# Edits to a minibinder against a Schitoviridae winged helix-turn-helix DNA-binding domain protein

Target sequence, possibly one domain of the protein: MSVPNKIKALIEECGEVRVPTIRKHFPDLNQNTIRTALWRMTCDGMIKRAGYGLYSLNDGKRGYETYYHEVLAQLESGKPVYLDELVKLTRSTRSKVASRITYMRSLGIPIYSLGTNEECRYLLFEDE

Starting binder, 80 residues: MSEYEVFVAVEPDKNTVFLAIFNRENEDEYVLKAKVVRNEDGTATLKLYARHGDEEVRVRREVPLEEALEIIEELAELFQ

Structure prediction before any mutation:
Amino acid sequence: MSVPNKIKALIEECGEVRVPTIRKHFPDLNQNTIRTALWRMTCDGMIKRAGYGLYSLNDGKRGYETYYHEVLAQLESGKPVYLDELVKLTRSTRSKVASRITYMRSLGIPIYSLGTNEECRYLLFEDE
Amino acid sequence: MSEYEVFVAVEPDKNTVFLAIFNRENEDEYVLKAKVVRNEDGTATLKLYARHGDEEVRVRREVPLEEALEIIEELAELFQ
């Protein structure tokens, strides 16, 4: 059984699971393997990121990663990222990145704008 | 150089101050993050999240704005 399918089965069993619980259940998988699998499954719509390190089954509603996963992936650690760095990393434009962030905010994703123009940064800060 | 990377930032239109602290060797996981939101009455709501191993500790307090900002500065200095 593939790593993604093993992790998905755990999420199906628990309903909702945090990354530390996944790591304890699969102690022979390193953290990057688990993170990559979760990111890929979220982008594919198999599971949903419900919060910081928290994953559940996809309930048919669009989540954070369904729309703009490249931008969200860069913000997921909670580290502030400059708009121009996001533009470079996603091979996009300032207008398109800013529009993607505005759209994600309209869905309730807690992305904050810090600074203006060349100093504009974005930060994902999930409340508990 | 400190073992930690410390970010302090202000949201210009929202009266919010952020603190985020990461271990330089593992930037995918925060060590401590905090948010201070100014309320209309001169107080602030401080939300703070700290990680220790696999556990996350969270604190939410209503305090005077000046006190909340001092806490952010003190925490930022502690990890530098």

The site on the target comprised strand residues Ile111 to Leu114, Arg121 and Leu123, together with Gly115, the Ser77 to Pro80 loop and helical Arg105. It extended to the end of the chain, where Phe125 precedes the acidic Glu126, Asp127 and Glu128.

All structures and outcomes described here were computational predictions, and none was measured. A script chose the edits to the binder, and each candidate was built on and compared with the best design so far, called the baseline.

## P12K

The loop edit P12K scored above the starting design and was carried forward. The starting binder could not be placed reliably on the target, whereas Lys12 lay against target Ser113 and formed a backbone-to-backbone hydrogen bond with it. Proline lacks an amide hydrogen and restricts the main chain, so its removal may have let the loop pair with the target strand.

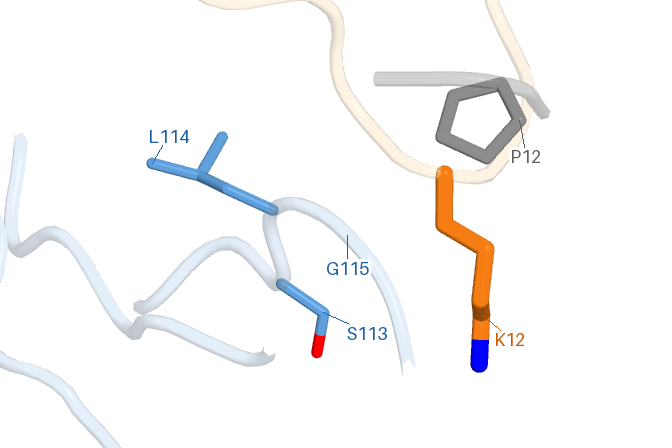
P12K is shown with the old side chain in gray, the new one in orange, and target Ser113, Leu114 and Gly115 in blue. Here and below, any dashes link polar atoms that lie close in one sampled model; only those that persist from model to model count as bonds in the text.

## E11F, A34L and R51L

Together, E11F, A34L and R51L scored far below the baseline and were discarded. Glu11 in strand 1 had rested on target Tyr112, Ala34 in strand 3 had grazed target Phe125, and Arg51 in strand 4 had been near target Arg18. Although that pairing of like charges was removed, the candidate had no dependable placement. None of the three hydrophobic replacements could be singled out as the cause.

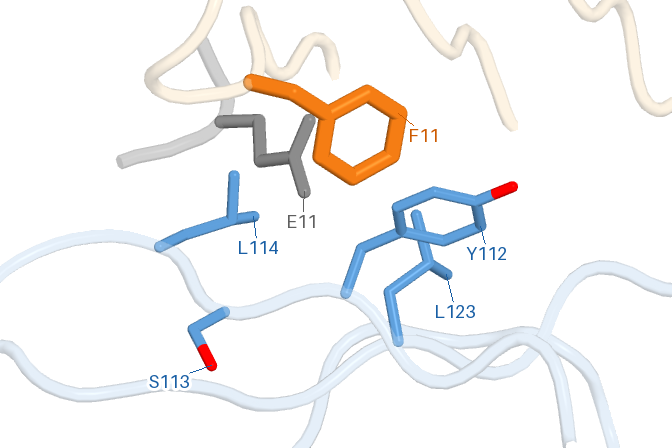
E11F is shown beside target Tyr112, Ser113, Leu114 and Leu123.

## E5Q and A20E

The candidate with E5Q and A20E scored above the baseline, and both edits joined P12K. In strand 1, Gln5 only brushed target Lys79, with which Glu5 had formed a salt bridge. In strand 2, Ala20 had scarcely reached target Gly78, while Glu20 packed against target Leu123. The longer side chain may have filled enough space to outweigh the lost bridge, though neither edit was tested alone.

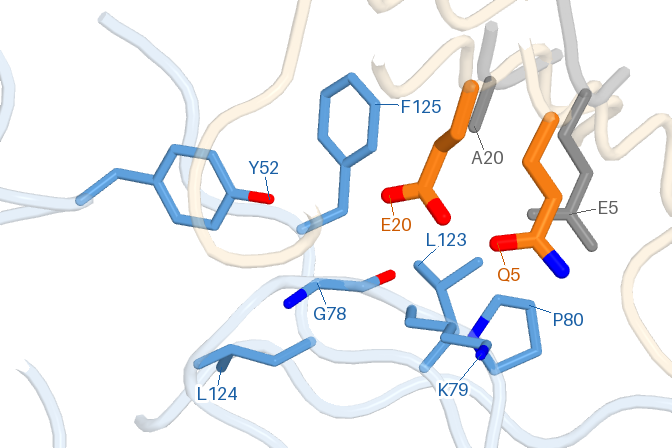
A20E and E5Q are shown with target Gly78, Lys79, Pro80, Leu123 and Phe125.

## K12Y and E27A

The loop edits K12Y and E27A scored below the baseline and were not kept. Tyr12 preserved the backbone hydrogen bond to target Ser113 and the packing that Lys12 now made against target Ser113 and Thr116. Ala27, however, replaced a salt bridge to target Lys79 with faint contact at target Ser77 and Lys79. Loss of the charge pair was therefore the likelier explanation.

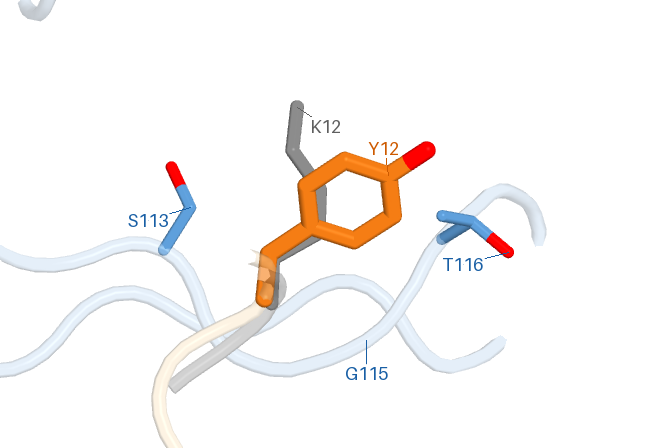
K12Y is shown next to target Ser113, Gly115 and Thr116.

## V10A, E27P and D28N

With V10A, E27P and D28N, the candidate scored far below the baseline, which stood. Position 10 in strand 1 and loop position 28 kept their marginal contacts with target Leu114 and Ser77, respectively. Pro27 exchanged the salt bridge to target Lys79 for a backbone hydrogen bond, and binder Phe22 stopped packing against target Ser77. The missing charge and a stiffer loop may both have contributed.

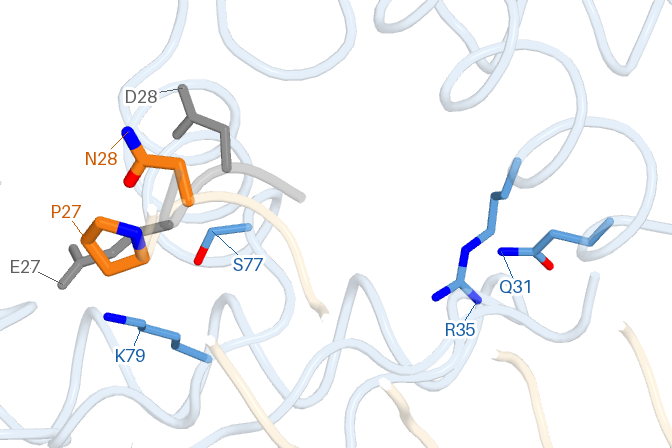
E27P and D28N are shown with target Gln31, Arg35, Ser77 and Lys79.

## E20Y and A34L

The pair E20Y and A34L scored far below the baseline and was dropped. Glu20 had lain against target Leu123, and Ala34 had lightly touched target Phe125. After the edits, no reliable complex was predicted. Either larger side chain might have crowded the interface or the binder's own fold. A34L had also appeared in an earlier candidate that lost its placement, so tyrosine could not be blamed alone.

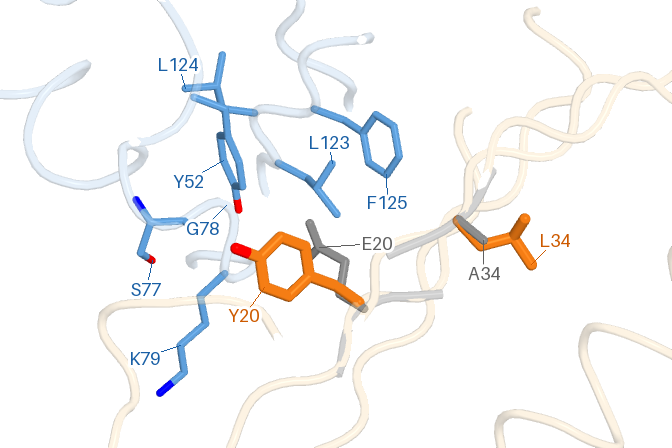
E20Y and A34L are laid onto the earlier design's pose, near target Gly78, Lys79, Leu123 and Phe125.

## K35A

On its own, K35A scored below the baseline, so lysine was retained. From strand 3, Lys35 had hydrogen-bonded to target Tyr112, packed against target Phe125 and formed a salt bridge with target Asp127. Ala35 kept only the Phe125 contact. This suggested that the long, positively charged side chain was useful for linking the target's strand to its acidic tail.

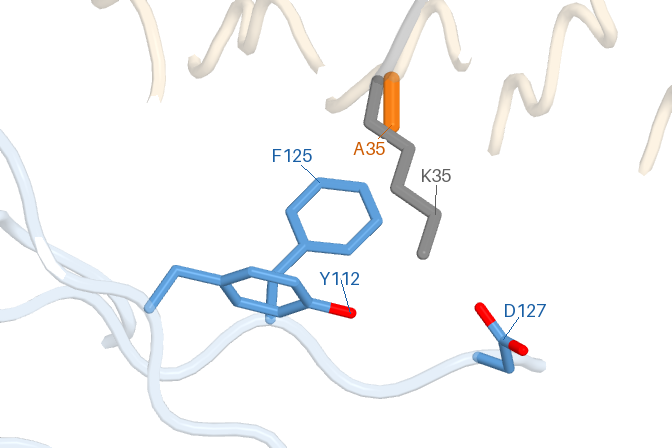
K35A is shown among target Tyr112, Phe125 and Asp127.

## Y49D and R58Q

Y49D combined with R58Q scored far below the baseline, and neither edit was kept. Tyr49 in strand 4 had covered target Phe125, Asp127 and Glu128 and hydrogen-bonded to the Glu128 backbone. Arg58 in strand 5 had also leaned on Glu128. The edited binder had no well-defined position, plausibly because it lost an aromatic surface and became more negative opposite an acidic tail.

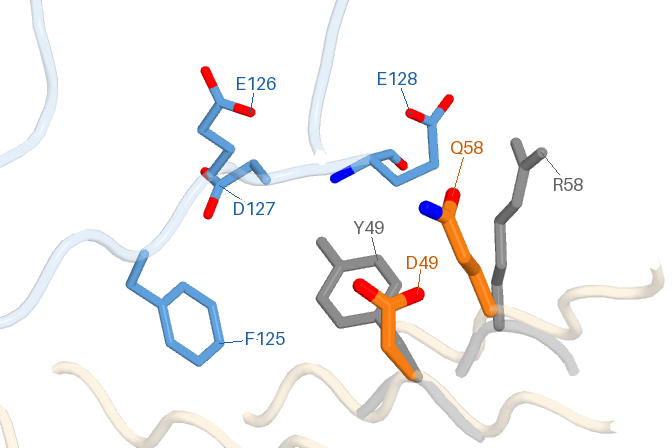
Y49D and R58Q are laid onto the earlier design's pose, beside target Phe125 to Glu128.

## F22S and N26V

The candidate carrying F22S and N26V scored far below the baseline and was set aside. Phe22 in strand 2 had lain across target Ser77, Gly78 and Lys79, while loop residue Asn26 had made no consistent contact. No trustworthy placement remained. Serine's inability to cover the target loop as a phenyl ring does was a likely cause, although valine could also have altered the binder's loop.

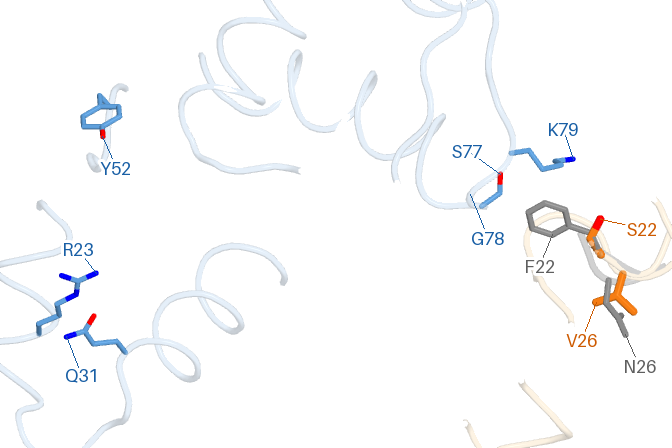
F22S and N26V are shown with target residues including Ser77, Gly78 and Lys79.

## E29D

The single loop edit E29D scored far below the baseline and was rejected. Neither Glu29 nor Asp29 touched the target steadily, yet binder Glu20 lost its packing against target Leu123. The edit preserved the charge and removed just one methylene group, and the contacts did not explain so large a drop.

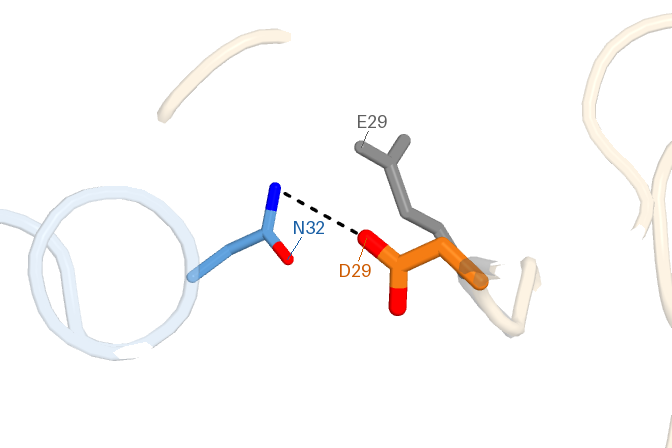
E29D is shown with target Asn32, the old binder laid onto the new pose.

## F7H and F18L

Introducing F7H and F18L gave a candidate that scored far below the baseline, and both phenylalanines stayed. Phe7 in strand 1 had packed against target Lys79 and Pro80. Phe18 in strand 2 had occupied the hydrophobic patch formed by target Tyr112, Leu114, Leu123 and Phe125. The candidate could not be placed with confidence, perhaps because a more polar histidine and a smaller leucine covered these surfaces poorly.

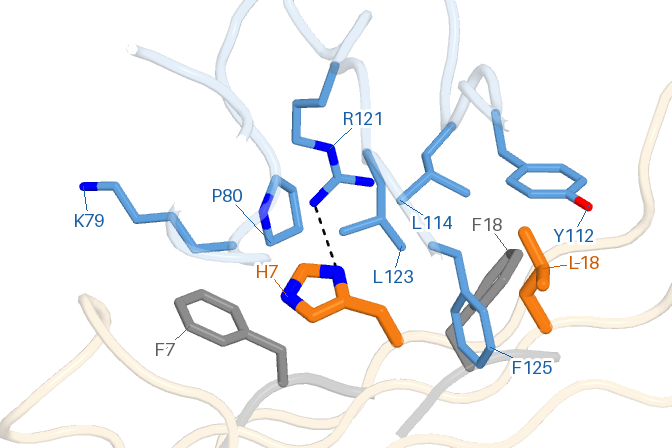
F18L and F7H are shown with target Lys79, Pro80, Tyr112, Leu114, Leu123 and Phe125.

## T16V, F22W and E27P

T16V, F22W and E27P together scored below the baseline and were not adopted. Val16 in strand 2 grazed target Tyr112, where threonine had made no steady contact. Trp22 packed against target Lys79 but no longer against Ser77 or Gly78, and Pro27 again traded the Lys79 salt bridge for a backbone hydrogen bond.

The binder also shifted. Its Lys47 met target Asp127, but its Phe7, Lys12 and Glu20 lost packing against target Lys79, Thr116 and Leu123, respectively. These scattered losses probably outweighed the gains.

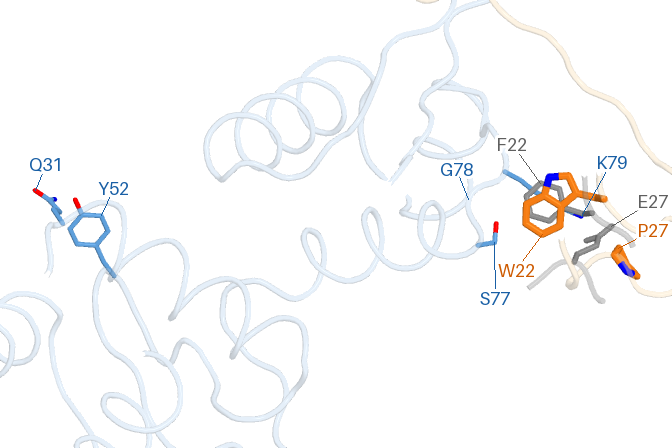
F22W and E27P are shown near target Ser77, Gly78 and Lys79.

## F7H, E11K and Y30N

The combination of F7H, E11K and Y30N scored far below the baseline, which was retained. Phe7 had rested on target Lys79 and Pro80, and Glu11 on target Tyr112, while loop residue Tyr30 had no persistent partner. The new complex was too uncertain to interpret. Histidine at position 7 again accompanied a large drop, but the charge reversal at 11 or the loss of Tyr30 could also have mattered.

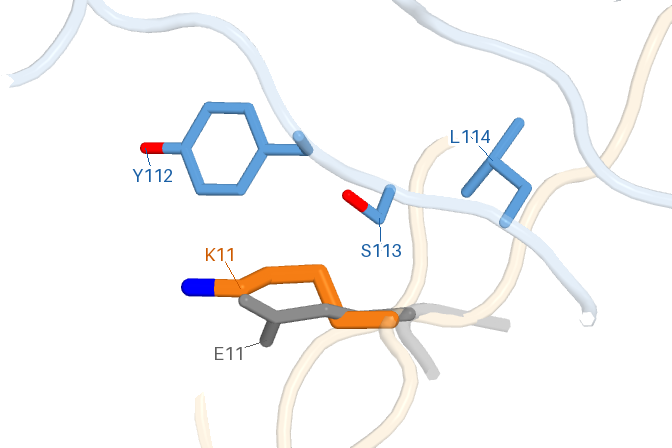
E11K is laid onto the earlier design's pose, beside target Tyr112, Ser113 and Leu114.

## F7M and R51E

With F7M and R51E, the design scored far below the baseline and was discarded. It had no reliable placement. Of the replaced residues, only Phe7 had made steady contact, with target Lys79 and Pro80, so flexible methionine may have been a poor substitute for a flat ring. An indirect effect of reversing the charge at position 51 could not be excluded.

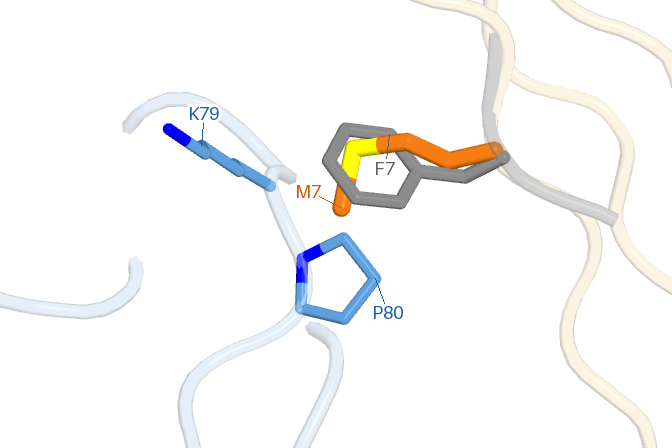
F7M is laid onto the earlier design's pose, next to target Lys79 and Pro80.

## F22W

Tested alone, F22W scored far below the baseline, and Phe22 was kept. Trp22 packed against target Gly78 and Lys79 but lost Ser77. Binder Glu27 gained a backbone hydrogen bond to target Lys79, and binder Lys47 reached target Asp127. As before, the binder's Phe7, Lys12 and Glu20 lost their packing against target Lys79, Thr116 and Leu123.

Tryptophan was thus sufficient to cause those losses, probably through its bulk. The contacts left unclear why it had cost less alongside T16V and E27P.

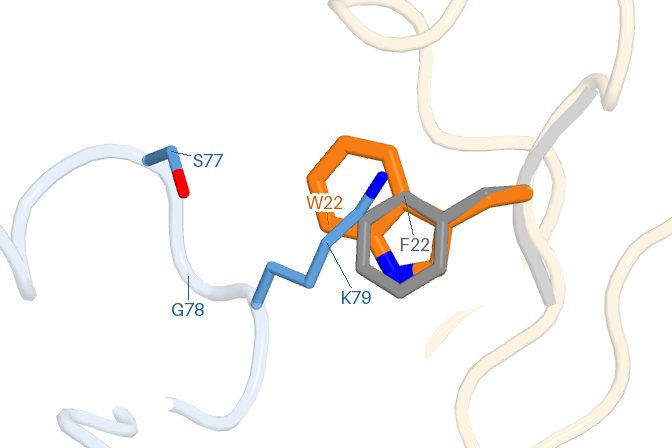
F22W is shown with target Ser77, Gly78 and Lys79, the old binder laid onto the new pose.

## E11D, E20L and E56I

The candidate with E11D, E20L and E56I scored far above the baseline and replaced it. Asp11 stayed against target Tyr112 and added packing with target Ser113 and a hydrogen bond to its backbone. Leu20 contacted target Pro80 and Phe125 as well as Leu123. In strand 5, Ile56 packed against target Glu128, where Glu56 had made no steady contact.

Elsewhere, binder Lys12 lost its backbone hydrogen bond and its packing with target Ser113 and Thr116. Binder Lys14 settled on target Tyr112, close to the like charge of target Arg105. Leucine plausibly suited the hydrophobic patch better than glutamate, and removing an acid near the acidic tail may have helped, but no edit was isolated.

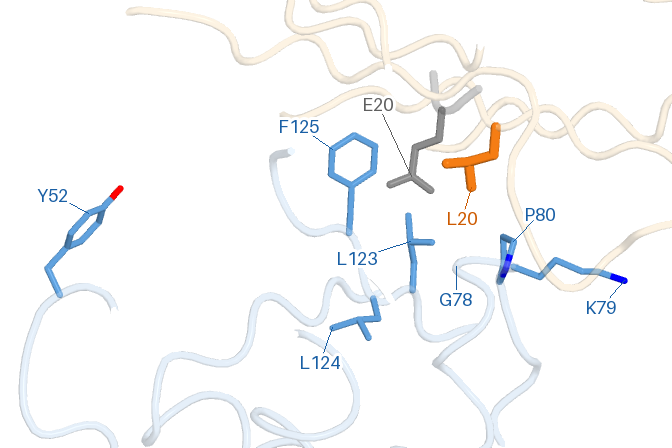
E20L is shown among target Gly78, Lys79, Pro80, Leu123 and Phe125.

## E29S, I56M and R58F

E29S, I56M and R58F jointly scored far below the baseline and were not carried forward. Ile56 and Arg58 had both lain against target Glu128, with Arg58 also hydrogen-bonding to its backbone. The candidate's position on the target was unresolved. Losing arginine beside the acidic tail was a plausible cause, although Glu29, still without a steady contact, had already proved sensitive to change.

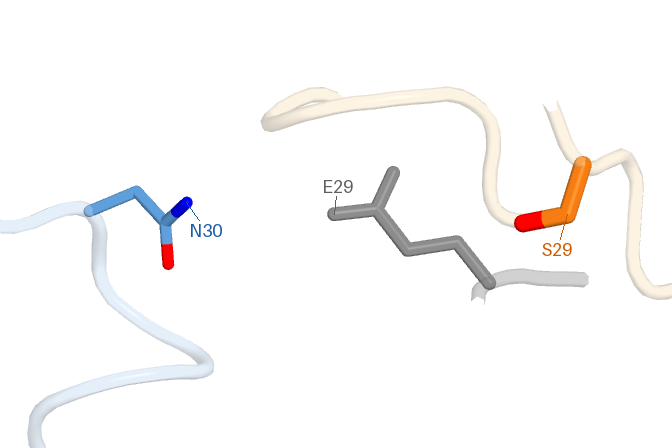
E29S is laid onto the earlier design's pose, with target Asn30.

## The final design: E5Q, E11D, P12K, A20L and E56I

The best design overall had this sequence: MSEYQVFVAVDKDKNTVFLLIFNRENEDEYVLKAKVVRNEDGTATLKLYARHGDEIVRVRREVPLEEALEIIEELAELFQ

It scored far above the starting design, and its interface was predicted with confidence.

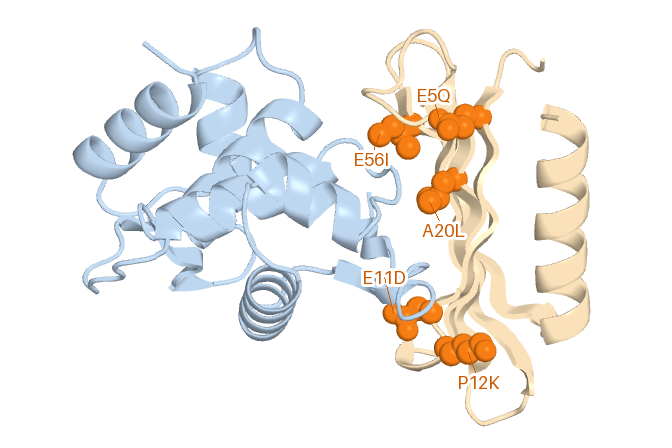
The final complex is shown with the target in pale blue, the binder in pale orange, and side chains that differ from the start as orange spheres.

## What the predictions favored

The predictions favored a hydrophobic center on the binder's sheet. Phe18 covered target Tyr112, Leu114, Leu123 and Phe125, Ala9 also met Leu114, and Leu20 spanned target Pro80, Leu123 and Phe125. The target's Lys79 loop was best matched by phenylalanines at binder positions 7 and 22 and an acid at 27, with Gln5 adding a hydrogen bond. Near target Ser113, the preferred binder had a short acid at 11 and lysine rather than proline at 12.

Opposite the target's acidic tail, the modelled interface relied on basic side chains: binder Lys33 and Arg58 at target Glu128, and binder Lys35 and Lys47 at target Asp127. The binder's Tyr30, Tyr49 and Ile56 supplied packing around them.

The clearest changes to avoid, each tested alone, were tryptophan at 22, alanine at 35 and aspartate at 29. On the weaker evidence of combined edits, the predictions also disfavored replacing Phe7, Phe18, Glu27, Tyr49 or Arg58, shrinking Phe22, enlarging Ala34, and placing tyrosine at 20 or phenylalanine or lysine at 11.